Q: The target is the HTH LytTR-type domain-containing protein from Portibacter lacus.

Target sequence: MDSKIPITTFRKILSFDPLKNESKAIELAISKKNNTTTVNIDRIIYLKSNSSYTVIHMDDGTKIVSSTTLKKYADKLGNESFLQVHPSYLINKSSISCYMANQNKIILHNSQEIPVSNSKKEGLLNYLKTLMV

Starting nanobody, numbered sequentially along the chain: QVKLEESGGGSVQAGGSLRLSCAASGHTSSIFDMGWFRQVPGKEREGVARINTVFGRPWYADSVRDRFTISQDNAKNTVYLQMNSLKLEDTAIYYCTLGRLVSDSSGGPVTVWGQGTQVTVSS

Predicted structure:
Amino acid sequence: MDSKIPITTFRKILSFDPLKNESKAIELAISKKNNTTTVNIDRIIYLKSNSSYTVIHMDDGTKIVSSTTLKKYADKLGNESFLQVHPSYLINKSSISCYMANQNKIILHNSQEIPVSNSKKEGLLNYLKTLMV
Amino acid sequence: QVKLEESGGGSVQAGGSLRLSCAASGHTSSIFDMGWFRQVPGKEREGVARINTVFGRPWYADSVRDRFTISQDNAKNTVYLQMNSLKLEDTAIYYCTLGRLVSDSSGGPVTVWGQGTQVTVSS
Repeated sequence: MDSKIPITTFRKILSFDPLKNESKAIELAISKKNNTTTVNIDRIIYLKSNSSYTVIHMDDGTKIVSSTTLKKYADKLGNESFLQVHPSYLINKSSISCYMANQNKIILHNSQEIPVSNSKKEGLLNYLKTLMV
Repeated sequence: QVKLEESGGGSVQAGGSLRLSCAASGHTSSIFDMGWFRQVPGKEREGVARINTVFGRPWYADSVRDRFTISQDNAKNTVYLQMNSLKLEDTAIYYCTLGRLVSDSSGGPVTVWGQGTQVTVSS
């Protein structure tokens, strides 16, 4: 019996569509050192690369330490609900509070400051334009 | 351009409840989030709760999680902070805030501050 979860099965959990204007629970499997847990992606504020691990920061203040790389989570989550603004940071679009243009950083709703890398800045600015009225 | 008007503060015994309201008026189409900060005299202001007006996503500081609830009415120009199970350490001046998506200010993400409303919790 194969108890391992194939990596490719995680790529299908991202289906949030703003045109439907409907919030649905989409779950993400998080690989931890000794087990796997699942979280609702709407509860994630951001993911940060630690030198050896990815740390998932939840809206209730908890942190989940994952043995899987940030790149693998970025690939699984895609760009529908999440945006990579720095090689070490993948943020939930719904958690953005403000872009501080003079300081080139994002402020999240929990007051966390996220640096924006030069290589990711154009993608961020293009996304922010879609939100402006 | 946008003005914030807070209400609902006051005094309550520990364990009690209060509901704060904050109404935004003026040019409200550029509001990206609204929220609450609080300040104890002699300490820095701290974030309490915020709600994203575009996505409807709430956030709470650890110290108030599960006791406070932020909500937005259907007009999206008014936010409420329901404060339950109040503790002595919740005594503070509560400020309604709003922010816009992009800021070029060195003063941080908050664009407009309310005048503040006092919440006092007694034993």

A: All structures and outcomes here are model predictions rather than experimental measurements.

Q: What does Gly99Gln do in the binder's CDR3?

A: It is predicted to strengthen binding. Glycine makes no steady contact, whereas glutamine's amide reaches far enough to hydrogen bond with target Ser97. Binder Arg57 also gains a salt bridge to target Asp59. This candidate becomes the running best.

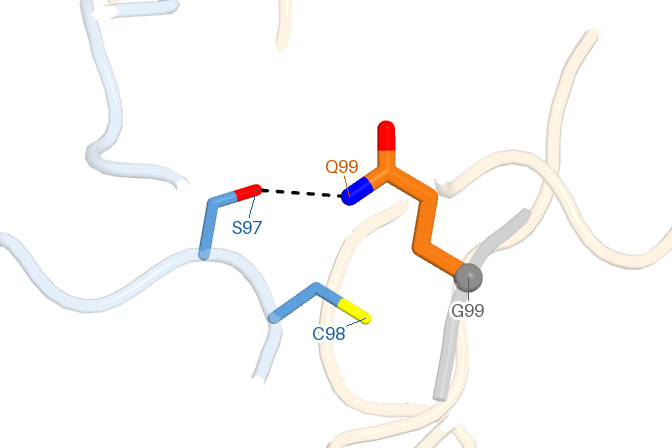
Gly99Gln beside target Ser97 and Cys98, with the old side chain gray, the new one orange and target residues blue. Dashes in these pictures mark polar contacts in a single prediction; a bond that most other predictions lack is treated as absent in the text.

Q: How about Val102Ile+Gly108Glu, both in CDR3?

A: The modelled interface deteriorates sharply. Isoleucine rests against target Met132 as valine does, but glutamate loses glycine's faint contact with target Met100. The pose shifts, and binder Arg50 and Asn52 lose contacts with target His109. This pair alone cannot show which substitution is responsible.

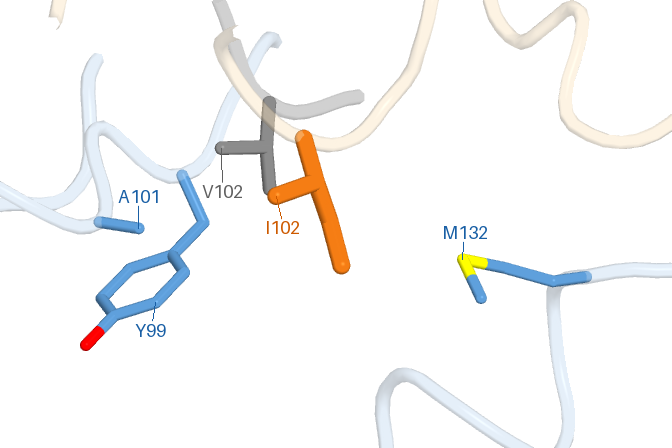
Val102Ile near target Tyr99, Ala101 and Met132.

Q: And Ser29Tyr in CDR1?

A: It is expected to hurt. Neither side chain steadily touches the target, so local contacts don't explain why. Elsewhere, binder Phe55 loses its contact with target Lys93, and binder Arg57 its salt bridge.

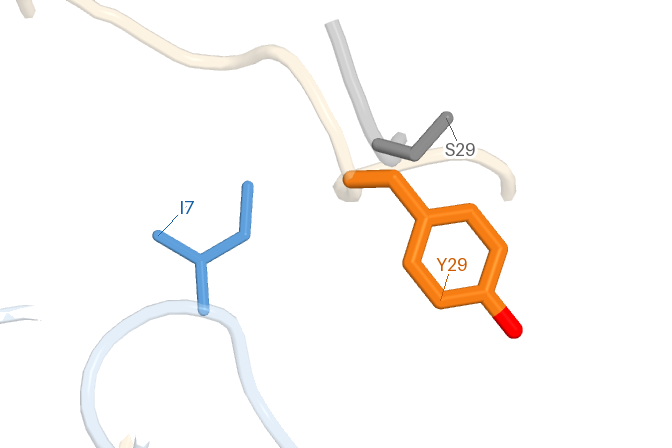
Ser29Tyr near target Ile7.

Q: What happens with Leu101Phe in CDR3?

A: Predicted binding weakens greatly, and no reliable pose emerges. Leucine nestles against target Leu128, Leu131 and Met132 while its backbone pairs with target Tyr99. A rigid aromatic ring may fit that hydrophobic patch poorly.

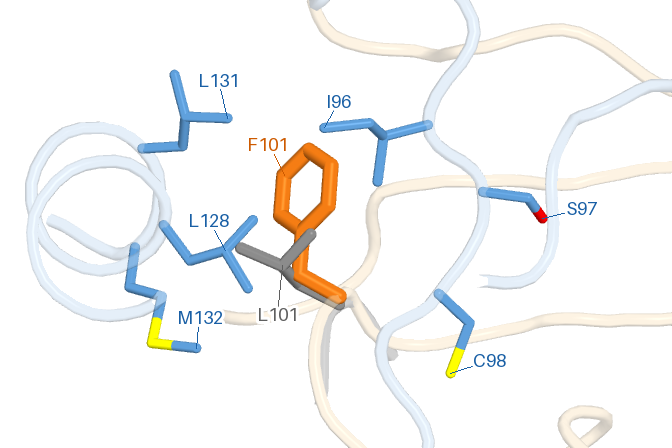
Leu101Phe among target Ile96, Leu128, Leu131 and Met132.

Q: How does Arg50His+Phe55Ser fare in CDR2?

A: The modelled interface deteriorates. Arginine hydrogen bonds to the backbone of target His109 and lies against that residue, while histidine only grazes it. Phenylalanine covers target Lys93 and Ser94, whereas the small serine merely brushes target Leu14, Ser15 and Phe16. Either loss could matter.

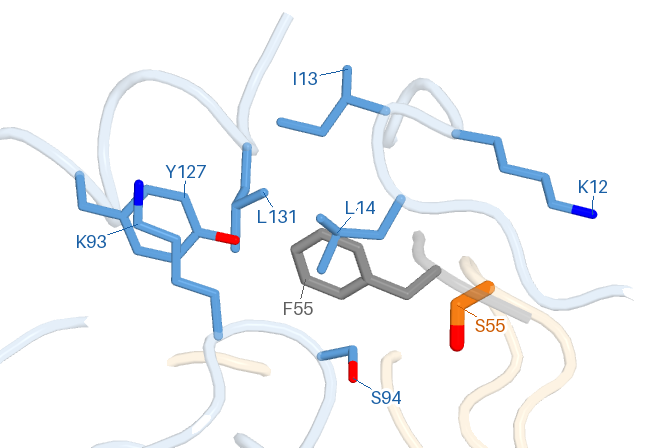
Phe55Ser near target Leu14, Lys93 and Ser94.

Q: What of Ser29Arg+Gly108Leu, in CDR1 and CDR3?

A: Together they are expected to hurt badly, leaving no dependable pose. In the running best, Ser29 has no steady contact and Gly108 only skims target Met100, so lost contacts explain little. The loop may need glycine's flexibility, though the two effects aren't separated.

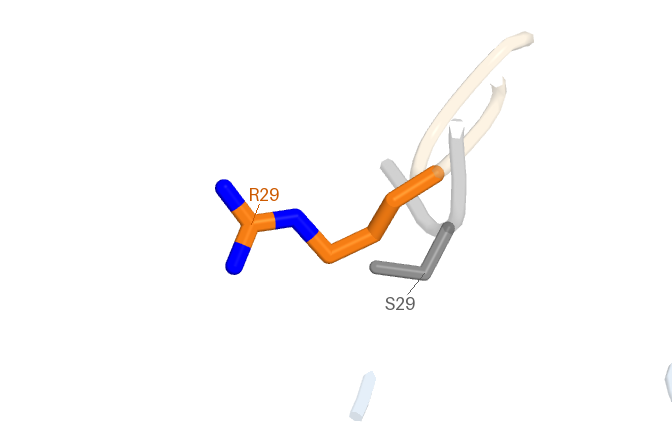
Ser29Arg, with no target residue close enough to show.

Q: And Asp33Ala+Ser103Val, also in CDR1 and CDR3?

A: This pair is predicted to weaken binding severely, and the binder cannot be placed with confidence. Alanine cannot make aspartate's side-chain hydrogen bond to target Ser97. Branched valine might also disturb Ser103's backbone pairing with target Tyr99 and Ala101.

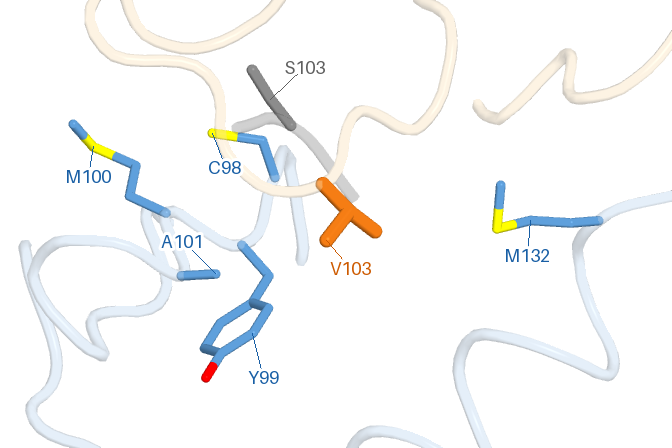
Ser103Val beside target Tyr99, Met100 and Ala101.

Q: What does Ser103Asp do by itself?

A: The modelled interface deteriorates sharply. Aspartate keeps serine's backbone pairing and its contact with target Met100, but binder Arg50 loses its hydrogen bond to target His109, and binder Pro109 leaves target Cys98. A charge beside methionine may be unfavorable, although the local contacts don't establish that.

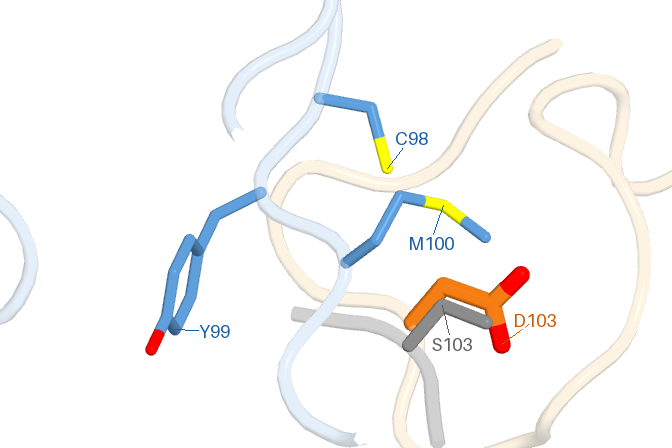
Ser103Asp beside target Cys98, Tyr99 and Met100.

Q: And Arg50His alone?

A: Predicted binding is essentially unchanged. Histidine keeps both of arginine's contacts with target His109, although binder Asp33's hydrogen bond and binder Arg57's salt bridge disappear. The earlier paired loss therefore probably involves Phe55Ser. The running best keeps arginine.

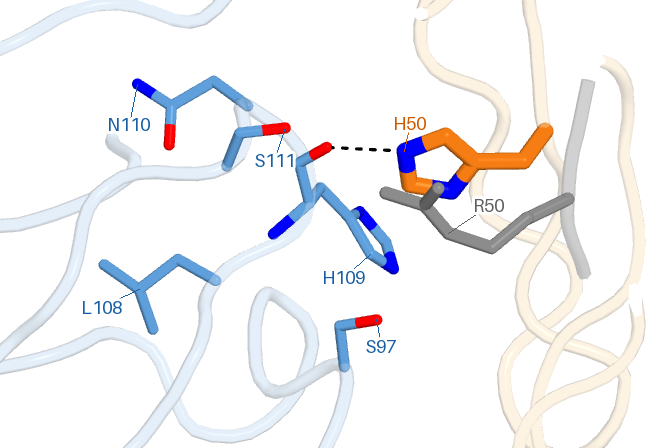
Arg50His near target Ser97, His109 and Ser111.

Q: What about Gly56Arg in CDR2?

A: It is expected neither to help nor to hurt. Glycine just brushes target Phe16, and arginine finds no steady partner, so little is lost or gained. Glycine stays.

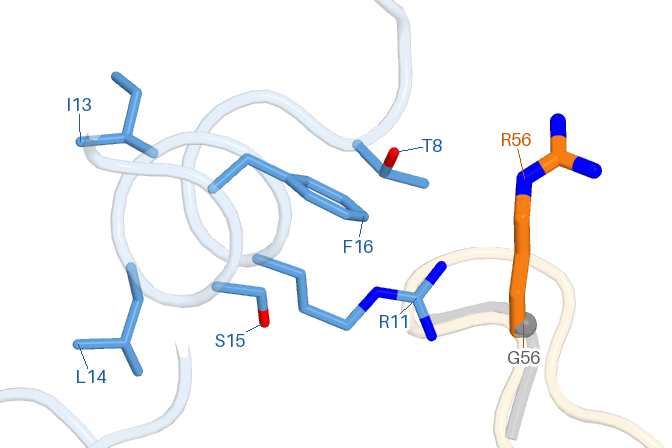
Gly56Arg near target Arg11, Leu14 and Phe16.

Q: How does Val102Ile fare on its own?

A: The modelled interface holds about level. The contact moves from target Met132 to Leu128, exchanging one hydrophobic neighbor for another. That points to Gly108Glu, alone or in combination, as the cause of the earlier large loss. Valine is retained.

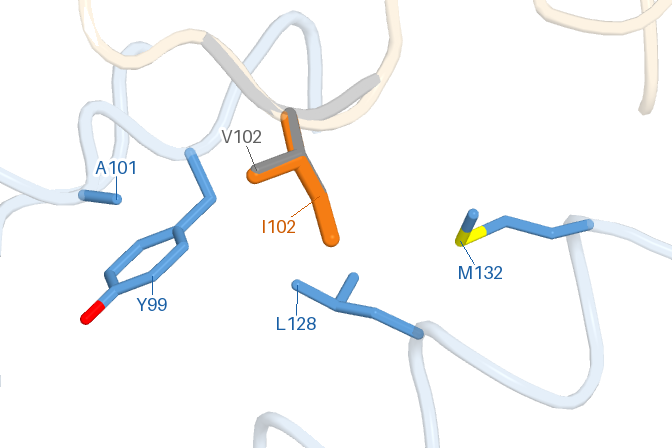
Val102Ile near target Leu128 and Met132.

Q: And Leu101Ile?

A: It is predicted to weaken binding. Isoleucine keeps the backbone pairing and touches the same hydrophobic patch, while binder Arg57 gains a contact with target Ser95 but loses its salt bridge. Given phenylalanine's result too, the patch seems to favor leucine's particular shape.

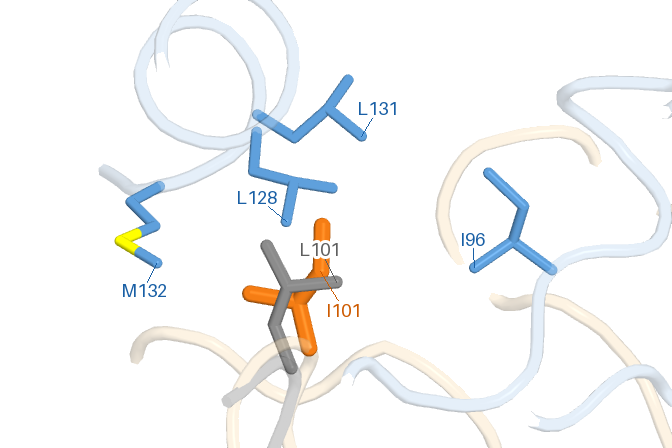
Leu101Ile among target Ile96, Leu128, Leu131 and Met132.

Q: What comes of Leu101Pro+Pro109Gln in CDR3?

A: They are expected to hurt greatly, and no credible pose remains. Proline lacks the backbone NH that leucine can offer for pairing with target Tyr99. Polar glutamine replaces a ring resting on target Cys98 and Ile107. Either could unsettle the loop.

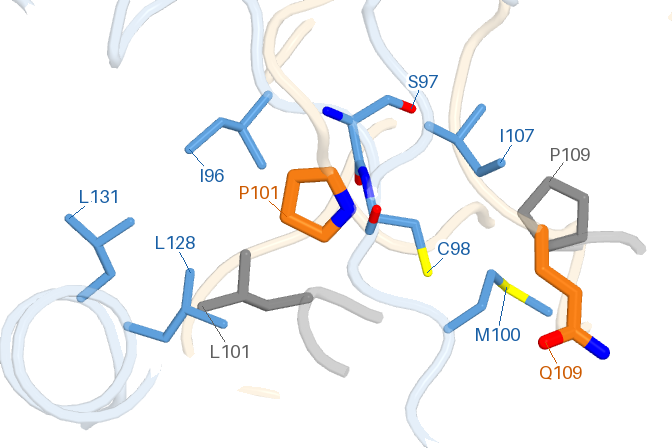
Leu101Pro+Pro109Gln near target Cys98, Ile107, Leu128 and Leu131.

Q: How about Asp33Thr+Asp104Glu, in CDR1 and CDR3?

A: The modelled interface improves. Threonine hydrogen bonds to the backbone of target Ser97, the residue aspartate also engages, and glutamate preserves the bond from the binder's backbone to target Asn102. A neutral hydroxyl may suit the site near Ser97, but neither substitution can be credited alone. Both join Gly99Gln in the running best.

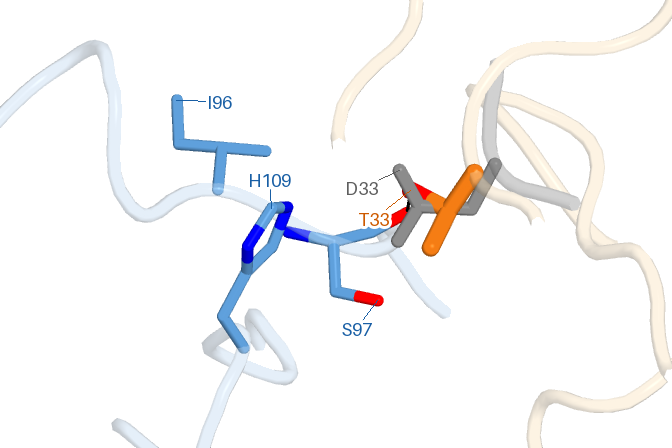
Asp33Thr beside target Ile96, Ser97 and His109.

Q: What does Val102Trp do to that design?

A: It is predicted to weaken binding. Valine here touches target Tyr99 and Met132, and tryptophan adds target Ala101, Leu125 and Leu128. Since isoleucine is tolerated, the much larger ring may strain the fit despite its wider reach.

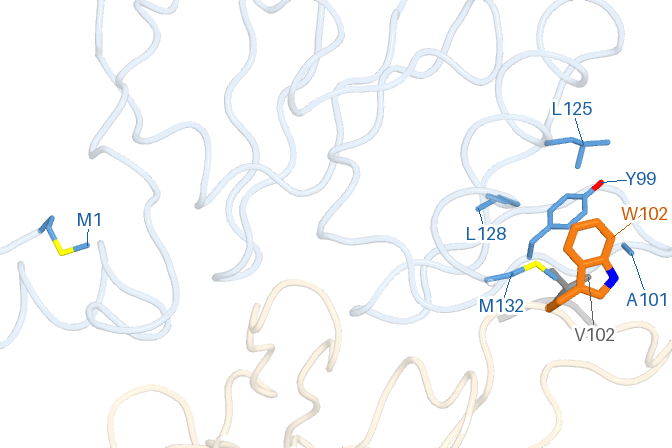
Val102Trp among target Tyr99, Ala101, Leu125, Leu128 and Met132.

Q: And Arg57Met+Val102Arg, in CDR2 and CDR3?

A: The pair is expected to hurt severely, with no trustworthy pose. Arg57 hydrogen bonds to target Ser94 and the backbones of target Asp42 and Ile44, and forms the salt bridge to target Asp59. Methionine cannot reproduce that network. Val102Arg also brings charge into hydrophobic surroundings, so the cause is uncertain.

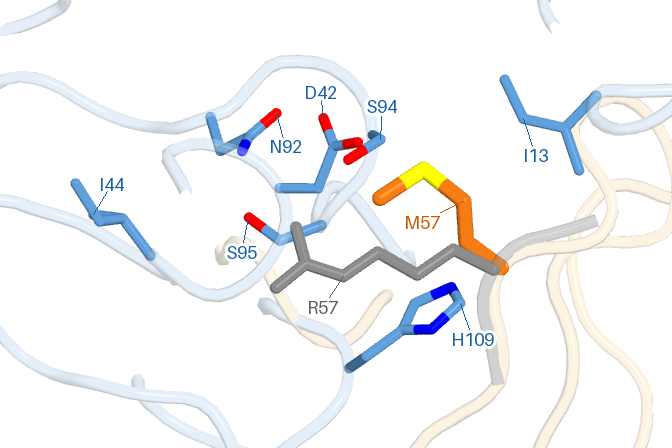
Arg57Met near target Asp42, Ile44, Ser94 and His109.

Q: Which design is best overall?

A: The one carrying Asp33Thr+Gly99Gln+Asp104Glu, which is predicted to bind far more strongly than the start and has a confidently modelled interface.

Its sequence is: QVKLEESGGGSVQAGGSLRLSCAASGHTSSIFTMGWFRQVPGKEREGVARINTVFGRPWYADSVRDRFTISQDNAKNTVYLQMNSLKLEDTAIYYCTLQRLVSESSGGPVTVWGQGTQVTVSS

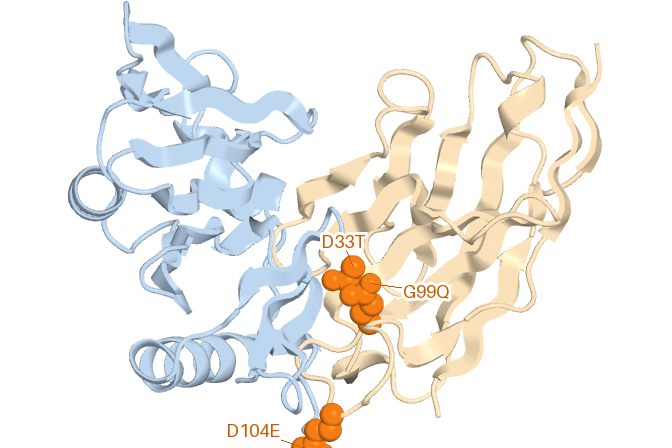
The whole final complex, with the target pale blue, the binder pale orange and the side chains that differ from the start as orange spheres.

Q: What does this target want from a binder?

A: The predictions favor a CDR3 that pairs its backbone with target Tyr99 and Ala101. That means leucine at binder position 101 against the helical hydrophobic patch, valine or isoleucine at 102, and a small neutral serine at 103. They also favor Gln99 hydrogen bonding to target Ser97, and Thr33 together with Glu104.

In CDR2, the best design keeps Arg57 for its polar network, Phe55 over target Lys93 and Ser94, and Arg50 at target His109, where histidine is also tolerated. Binder Phe32, Trp59 and Pro109 add ring packing, though none is changed in isolation.

The predictions disfavor reshaping binder Leu101, tryptophan at 102, aspartate at 103 and tyrosine at 29, and paired substitutions suggest leaving Gly108 alone. Touching more of the target is not enough to improve predicted binding.